Substitutions in a minibinder against a Laribacter hongkongensis DUF4376 protein

The target is the DUF4376 domain-containing protein from Laribacter hongkongensis.

Target sequence: MASQPLPYMETPQYLDGLRWHALDKLPQWEESERTAGIEHAGQRWLTTPLALQDIRDVLLAGVLPGEQWVTADRQIVPMTLAGLQSLWQAITARGAQIYQRRLEMEQQIADMSREQLEAFVPGWPEGSM

Starting binder sequence: SMSIEEEIKKIVEEVLEEEGMTPEDLLERGVKEIVIYLGNGKYIYVELSKEEGITVSFRLDGMSEEELKEALKEFKEVVEEVLEQVQ

Folding the sequences together gives this model.
């Protein structure tokens, strides 16, 4: 057996570099998922930071003047305060799912081989919506 | 006035040129990426592809000018070592 140092690409240091690079993909994935909008009550709604602030402002104020809201397709539809609270609950639940998935990927990355790390792309498990 | 990304890319290009190699030569020898881990979640990552050539990612926030210069020097040494290992 030849006695020589490991090639750099086989060292623990190299593997740690790949892990941190893979981990850095996750915040961008999370932001993309959080801002991609949500399907709820047969409509699609924006989940951009400004859209979320608008919803939070109405719910905090406890009044929804005009009893209407704008869909992601910019259509005005009827909306009650209770309906907006239901939308907010769906947004919060999806946000928790996104964060839980990010944590799952962090754990997966810790156990990946070099080949798996080189091919890693953040995403949902196969068959998930 | 050169960005950190441009400096990292230049390091790779210069080492390859001195050895008479191209990014494609490295790809044919199984080197798709070159990385150095600098501790505390900091790293320099380079990917090689036929379509994009050399692309760079890094996390170096909070480093002093002296620390950054040392990191770039260490990265150059890693590139040189990778080339020696595949020749």
């Amino acid at each position: 057996m030849a006695s020589q140092p490991l090639p750099y690409m086989e060292t623990p240091q190299y593997l740690d570099g790949l892990r941190w690079h893979a981990l850095d993909k996750l915040p961008q994935w999370e932001e993309s998922e959080r801002t991609a909008g949500i399907e709820h009550a047969g409509q699609r709604w924006l989940t951009t930071p400004l859209a979320l602030q608008d919803i939070r402002d109405v719910l905090l104020a406890g009044v929804l003047p005009g009893e209407q809201w704008v869909t992601a397709d910019r259509q005005i539809v009827p909306m009650t305060l209770a309906g907006l609270q239901s939308l907010w609950q769906a947004i919060t639940a999806r946000g928790a799912q996104i964060y839980q998935r990010r944590l799952e990927m962090e754990q997966q990355i810790a156990d990946m081989s070099r080949e798996q790390l080189e091919a890693f792309v953040p995403g949902w498990p196969e068959g998930s919506m | 006035s050169m960005s950190i990304e441009e400096e990292i890319k230049k390091i790779v290009e210069e080492v390859l040129e001195e050895e008479g190699m191209t990014p494609e030569d490295l790809l044919e020898r199984g080197v798709k990426e070159i990385v150095i881990y600098l501790g505390n979640g900091k790293y320099i990552y380079v990917e090689l592809s036929k379509e994009e050539g050399i692309t760079v990612s890094f996390r170096l926030d909070g480093m002093s000018e002296e620390e950054l210069k040392e990191a770039l020097k260490e990265f150059k040494e890693v590139v040189e070592e990778v080339l020696e290992q595949v020749q």

All structures and binding outcomes described here are computed, and none has been measured.

Step 1 makes V31->L and Y37->W in the binder. With both in place, binding is predicted to be poorer. The loop residue V31 rests on the target's M9, and leucine extends that reach to L6 and Y8. On the binder's first strand, Y37 lies across the target's Q13, D16, G17 and W20 and hydrogen bonds to W20. Tryptophan keeps a backbone hydrogen bond to Q13 but packs only against W20. The larger ring may fit this helical surface less well, though the two effects cannot be separated. The starting design remains the current lead.

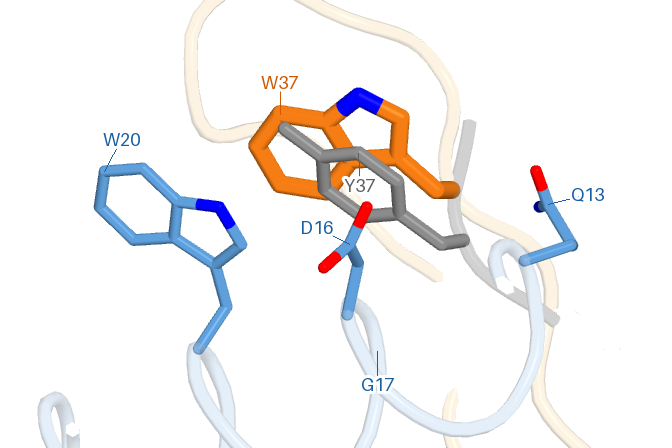
Y37->W near target Q13, D16, G17 and W20, with the old side chain in gray, the new one in orange and target residues in blue. Here and below, any dashes link polar atoms that lie close in one sampled model; the text goes by what most predictions agree on, which may be fewer bonds.

The short version for step 2, V35->A with Q85->E, is much worse predicted binding. In the current lead, V35 on the first strand sits against the target's Y14, G17 and L18, while Q85 on the third helix meets the target's P7. Alanine removes hydrophobic surface and glutamate adds a charge, but the variant cannot be placed reliably, so there are no new contacts to show what matters. The pair is dropped.

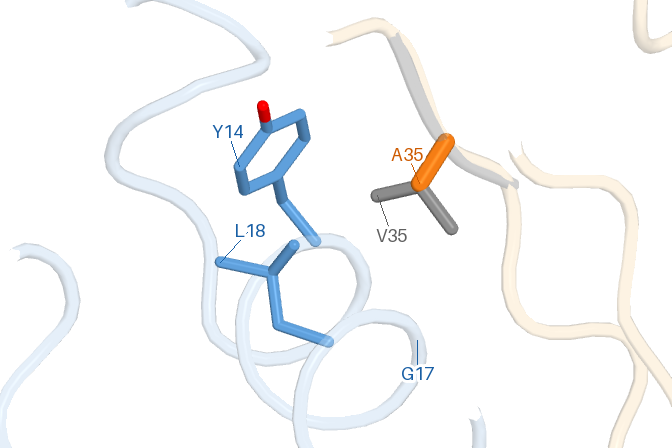
V35->A laid onto the earlier design's pose, with target Y14, G17 and L18.

In step 3, the computed affinity of the V35->Y, G41->T variant comes out far behind the current lead. No dependable bound arrangement emerges. Tyrosine may be too large for the space valine occupies over the target's G17. The binder's G41, a loop residue that only grazes the target's W20, also gives up the backbone freedom of glycine, so either change could be responsible.

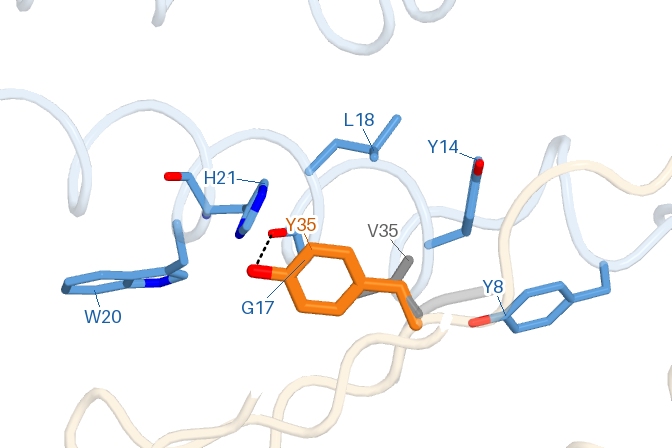
V35->Y among target Y8, Y14, G17, L18, W20 and H21.

The expected effect of V35->M with E81->Q, step 4, is that binding gets neither stronger nor weaker. Methionine still covers the target's Y14, G17 and L18, as a flexible hydrophobic chain can, although the backbone hydrogen bond to the target's Y8 is lost. On the binder's third helix, position 81 loses its faint contact with that same tyrosine. Elsewhere, binder E33 gains a hydrogen bond to target Y14, and binder Y37 loses its bond to target W20. These shifts may roughly cancel, and the current lead stays.

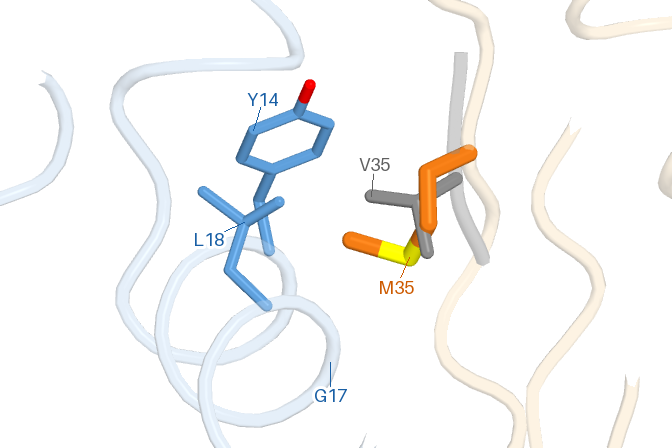
V35->M beside target Y14, G17 and L18.

If K32->E and Y45->K are made, as in step 5, binding is expected to be far poorer. The binder's K32 is a loop residue at the fringe of the target's E118, where glutamate would bring like charges together. Binder Y45, on the second strand, lays its ring against the target's L18 and H21, a surface lysine would probably cover poorly. Both readings are inferences, since the variant has no trustworthy placement.

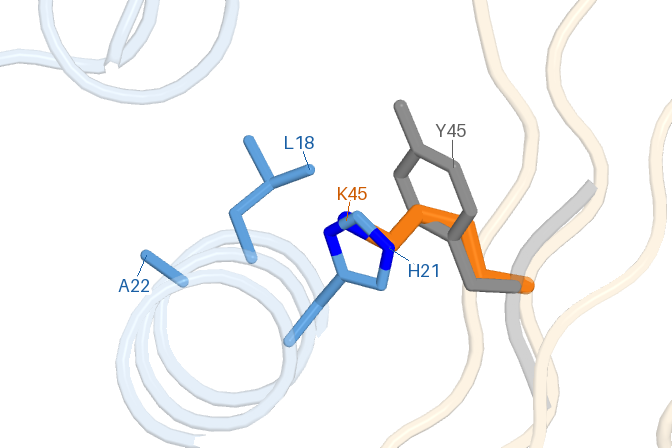
Y45->K superimposed on the earlier pose, with target L18, H21 and A22.

For step 6, P23->V with Q85->E, the short version is much worse modelled binding. P23 lies in the binder's second helix and has no consistent contact with the target, so any effect there probably runs through the fold. Glutamate at 85 again puts a charge beside the target's P7. The complex is too uncertain to apportion the loss.

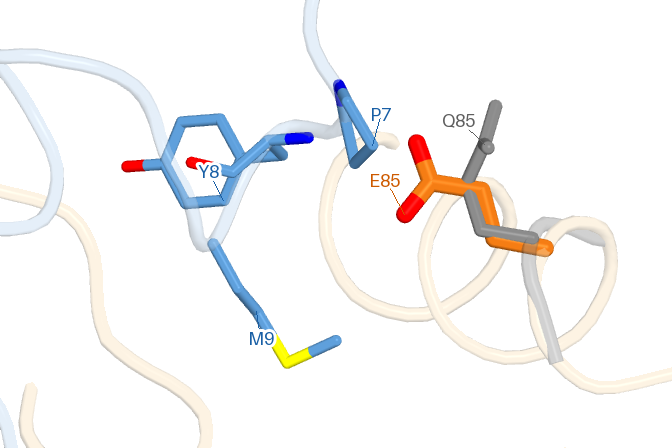
Q85->E laid onto the earlier pose, with target P7, Y8 and M9.

Step 7 pairs Y45->N with S57->H, and the predicted affinity falls far behind that of the current lead. Asparagine is short and polar, and is unlikely to replace the tyrosine ring against the target's L18 and H21. On the binder's third strand, S57 just brushes that histidine, and a larger residue could crowd it. No clear binding mode remains to test either idea.

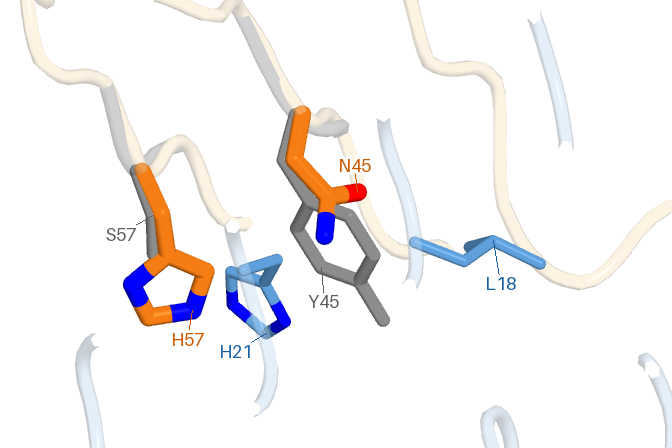
Y45->N and S57->H overlaid on the earlier pose, with target L18 and H21.

The predicted effect of K32->R with Y45->K in step 8 is much weaker binding. Again the binder finds no reliable position. This time residue 32 keeps its positive charge near the target's E118, so charge reversal cannot be the explanation. Suspicion shifts toward the substitution shared with step 5, which takes the aromatic ring away from the target's L18 and H21.

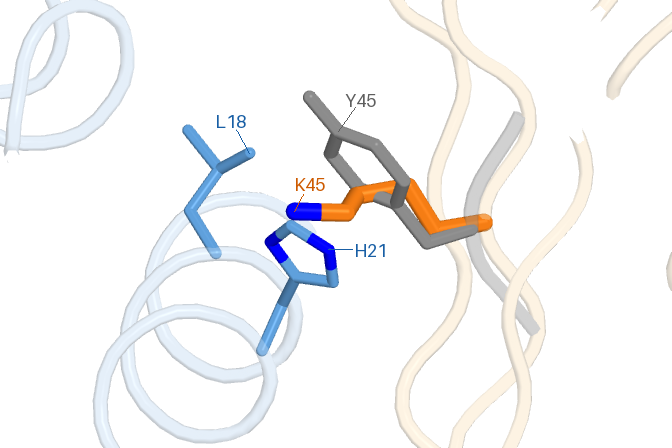
Y45->K set onto the earlier pose, beside target L18 and H21.

If step 9's K50->E and Q85->E are made, binding is predicted to be far poorer. K50 sits in a binder loop with no lasting target contact, while Q85 rests on the target's P7. Together the substitutions make an already acidic binder more negative, but without a credible complex the contacts do not explain the result.

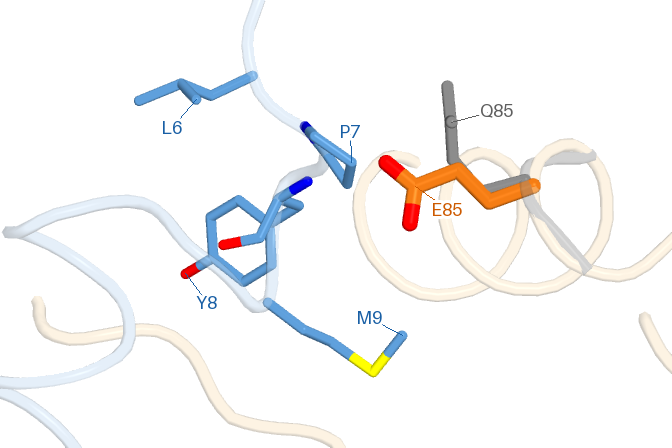
Q85->E overlaid on the earlier pose, with target L6, P7, Y8 and M9.

Step 10 is S57->E with R59->K, and in short, predicted binding is much worse. Both sit on the binder's third strand, where R59 forms a salt bridge with the target's D24. Lysine keeps the charge but lacks arginine's reach and broad hydrogen bonding group. Glutamate at 57, near the target's H21, might also compete for that lysine. The variant's placement is unresolved, so this is conjecture.

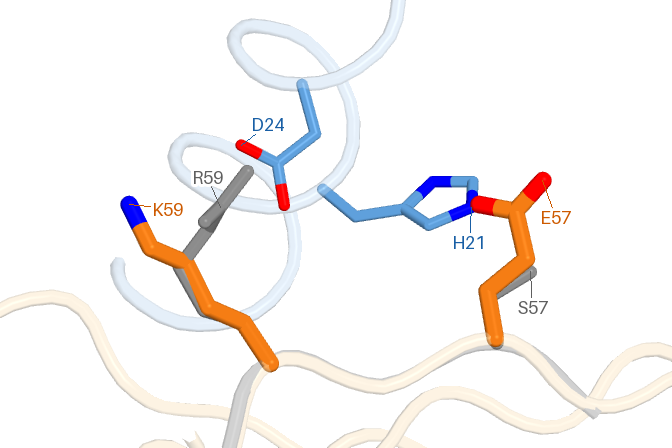
S57->E and R59->K laid onto the earlier pose, with target H21 and D24.

Set against the current lead, the G41->L, R59->K variant of step 11 comes out far behind in computed affinity. It yields no convincing complex. The salt bridge to the target's D24 may again suffer, but leucine also replaces the loop glycine near the target's W20 and could strain the binder's turn.

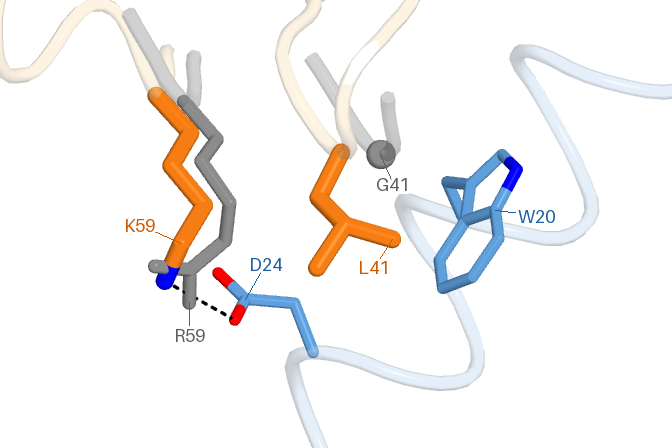
R59->K and G41->L with target W20 and D24.

In step 12, the expected effect of Y43->H with R59->K is that binding gets much weaker. Y43, on the binder's second strand, contacts the target's W20, H21 and D24 and hydrogen bonds to the aspartate. The pair thus alters both partners of D24, and the bound arrangement becomes uncertain. Every variant carrying K59 fares badly, which suggests a preference for arginine, although that substitution is never made alone.

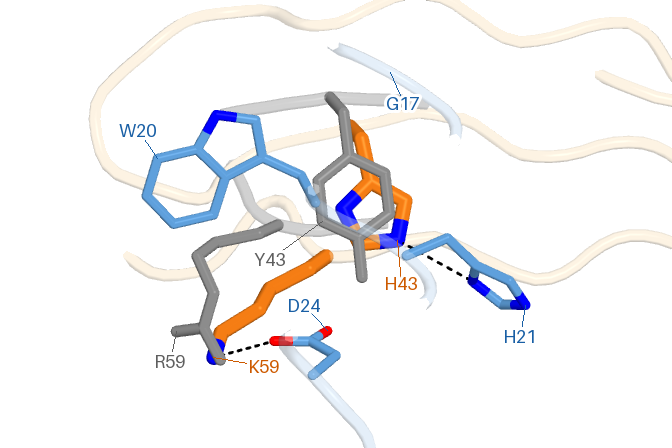
Y43->H and R59->K facing target G17, W20, H21 and D24.

If K32->R and I34->V are made, in step 13, binding is predicted to be comparable. Binder position 32 loses its marginal contact with the target's E118, and position 34 on the first strand only skims the target's Y14 with either side chain. Neither substitution is kept, but the tolerance of R32 here strengthens the case that Y45->K drives the loss in step 8.

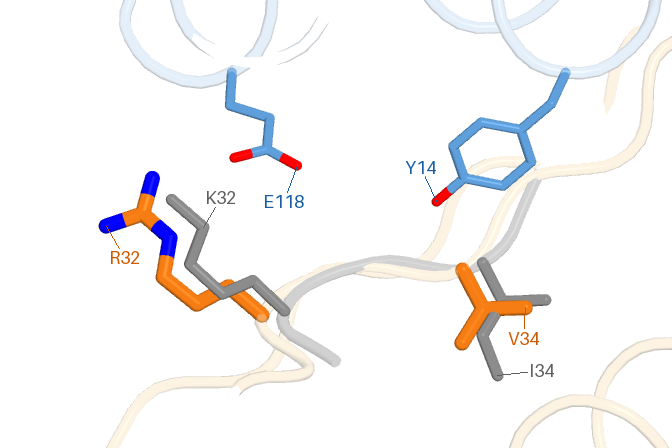
I34->V and K32->R near target Y14 and E118.

The short version for step 14, I36->V with Q85->E, is far worse computed binding. On the binder's first strand, I36 has only glancing contact with the target's Y8 and Q13, and valine shortens it by a single carbon. No reliable complex shows what changes. Glutamate at 85, beside the target's P7, keeps appearing in large losses, so it may be poorly tolerated in the surroundings the starting design gives it.

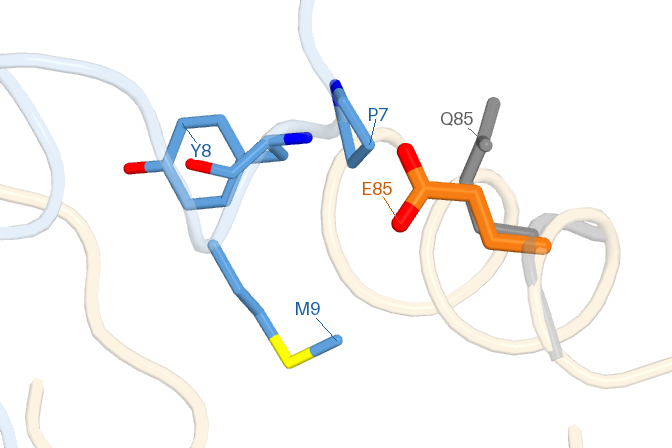
Q85->E superimposed on the earlier pose, with target P7, Y8 and M9.

In step 15, the modelled affinity of the I34->M, Y43->F variant comes out even with the current lead. Phenylalanine still lies against the target's W20, H21 and D24 but cannot hydrogen bond to the aspartate, which suggests that the ring matters more than the hydroxyl. Binder residue 34 trades a light touch on target Y14 for one on Y8, and the backbone hydrogen bond to Y8 passes from binder V35 to E33. The starting design is retained.

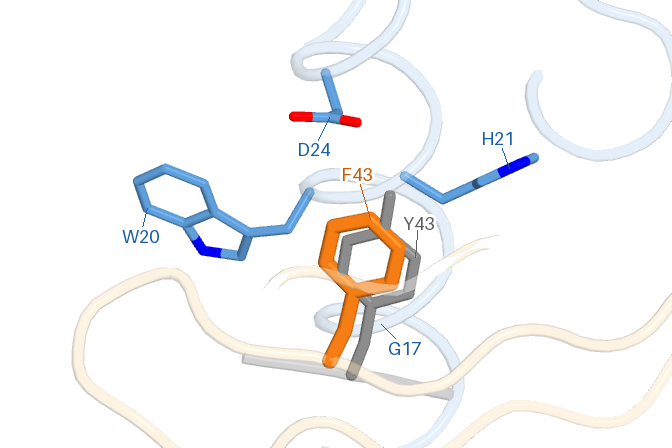
Y43->F against target G17, W20, H21 and D24.

The predicted effect of E81->V with Q85->E, step 16, is that binding gets stronger. Where the binder's Q85 meets only the target's P7, E85 lies against both P7 and Y8 and hydrogen bonds to the backbone of Y8. Binder V81, like the glutamate before it, hardly reaches Y8. Positions 81 and 85 are about a helical turn apart, so removing the charge at 81 plausibly relieves a repulsion and lets E85 settle. That would fit steps 2, 6, 9 and 14, which all retain E81, though valine may also contribute something of its own. Both substitutions are carried forward in the new current lead.

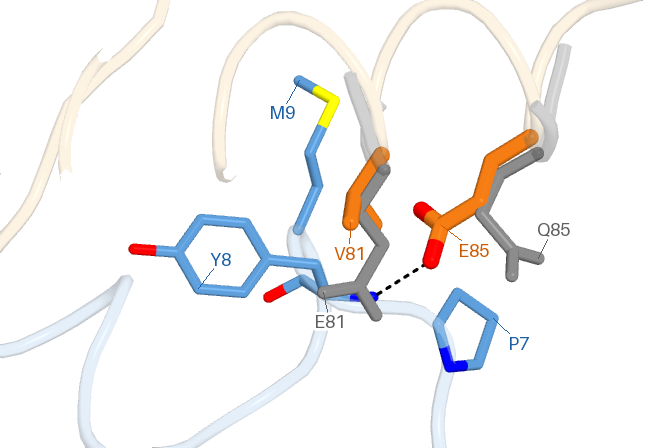
Q85->E and E81->V beside target P7, Y8 and M9.

If V35->I and Y45->F are added in step 17, binding is expected to be poorer. Isoleucine preserves valine's contacts with the target's Y8, Y14, G17 and L18. Phenylalanine stays on the target's H21 but leaves L18, and binder E33 loses that leucine too. A new hydrogen bond from binder S57 to target H21 apparently does not compensate. Reduced burial of L18 is a reasonable explanation, although either substitution could cause it, and neither is kept.

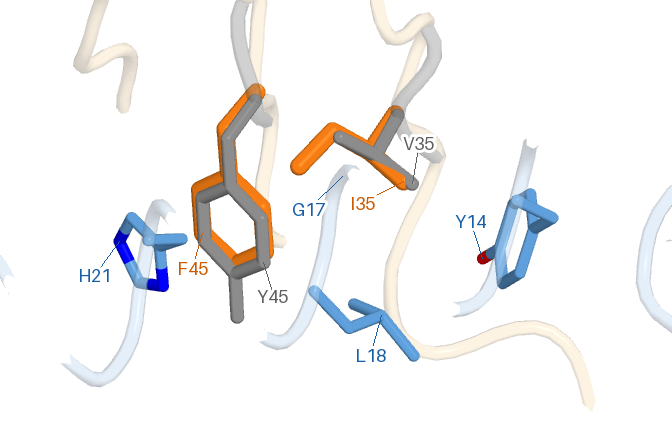
V35->I and Y45->F with target Y14, G17, L18 and H21.

For V35->T with G41->I, step 18, the short version is much worse predicted binding. Threonine has valine's shape but would bring a hydroxyl into the largely nonpolar patch formed by the target's Y14, G17 and L18. The binder's loop glycine is also replaced, and as in steps 3 and 11, no dependable complex results. Either change could account for the loss.

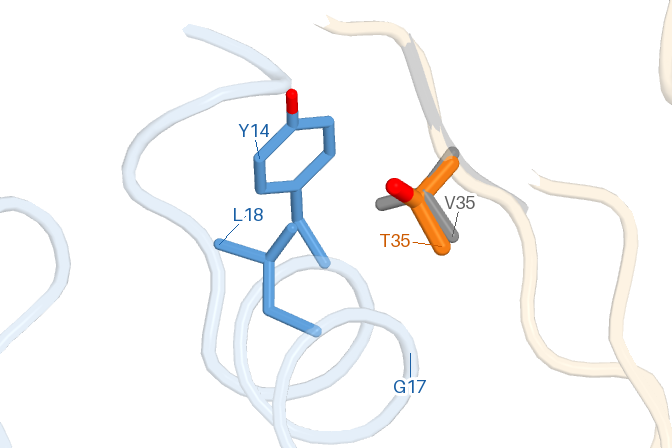
V35->T laid onto the earlier pose, with target Y14, G17 and L18.

In step 19, the computed affinity of the E33->P, V35->A variant comes out ahead of the current lead. On the binder's first strand, proline keeps the backbone hydrogen bond to the target's Y14 and the packing against L18 and E118, while removing a negative charge close to E118. It may also stiffen the strand. Alanine gives up the target's L18 but keeps Y14, G17 and the backbone bond to Y8.

The neighbouring contacts shift as well. The target's Q13 gains packing from binder I36, a hydrogen bond from binder E74 and a backbone-to-backbone hydrogen bond with binder Y37, which in turn loses its contact with target G17 and its hydrogen bond to W20. Less repulsion and a smaller side chain may let the strand seat more closely around Q13, but the credit cannot be divided. The result also suggests that the loss in step 2 need not come from alanine itself. Both substitutions are kept.

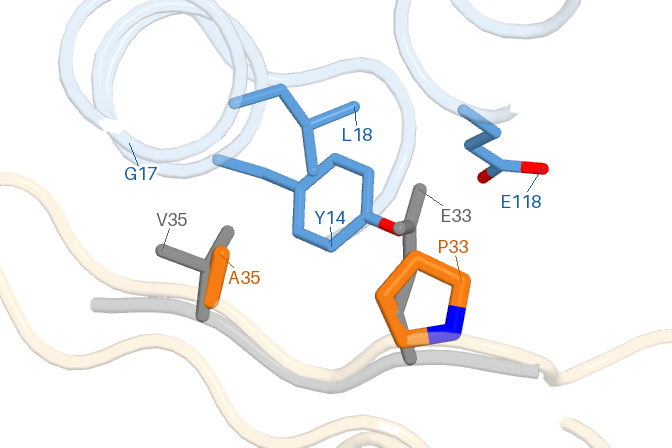
V35->A and E33->P near target Y14, G17, L18 and E118.

The best design overall carries E33->P, V35->A, E81->V and Q85->E. Its interface is modelled with confidence, and it is predicted to bind far better than the starting design.

Final binder sequence: SMSIEEEIKKIVEEVLEEEGMTPEDLLERGVKPIAIYLGNGKYIYVELSKEEGITVSFRLDGMSEEELKEALKEFKEVVEVVLEEVQ

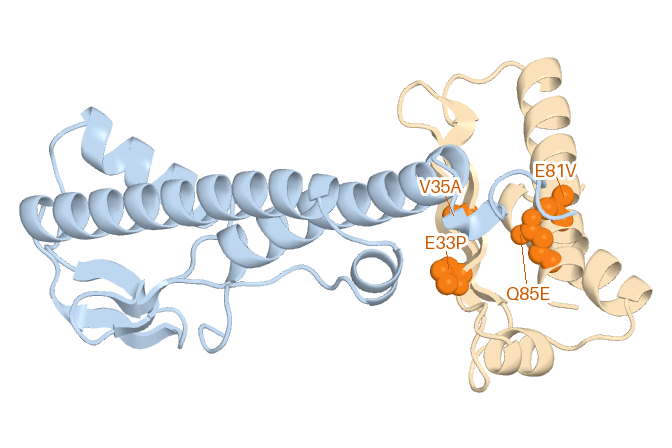
The whole final complex, with the target in pale blue, the binder in pale orange and side chains that differ from the start as orange spheres.

For this target, the predictions favor a binder whose first strand makes backbone hydrogen bonds with the target's Y8, Q13 and Y14. Along that strand, the preferred combination is an uncharged proline at 33 beside target E118, a small nonpolar residue at 35 over target G17, and tyrosine at 37 against target D16 and W20. Methionine appears tolerated at 35, whereas variants with tyrosine, threonine or isoleucine there, or tryptophan at 37, fall behind.

Across the rest of the binder's sheet, they favor a six-membered aromatic ring at 43 on target W20 and H21, tyrosine at 45 covering target L18 and H21, arginine at 59 paired with target D24, and glycine in the loop at 41. On the third helix, they favor valines at 78 and 82 against the target's Y8 and M9, a hydrogen bonding partner for target Q13 at 74, and glutamate at 85 together with valine at 81. They argue against glutamates at both 81 and 85, lysine or asparagine at 45, and lysine at 59. Because the substitutions all come in pairs, each preference is best trusted in the combination where it appears.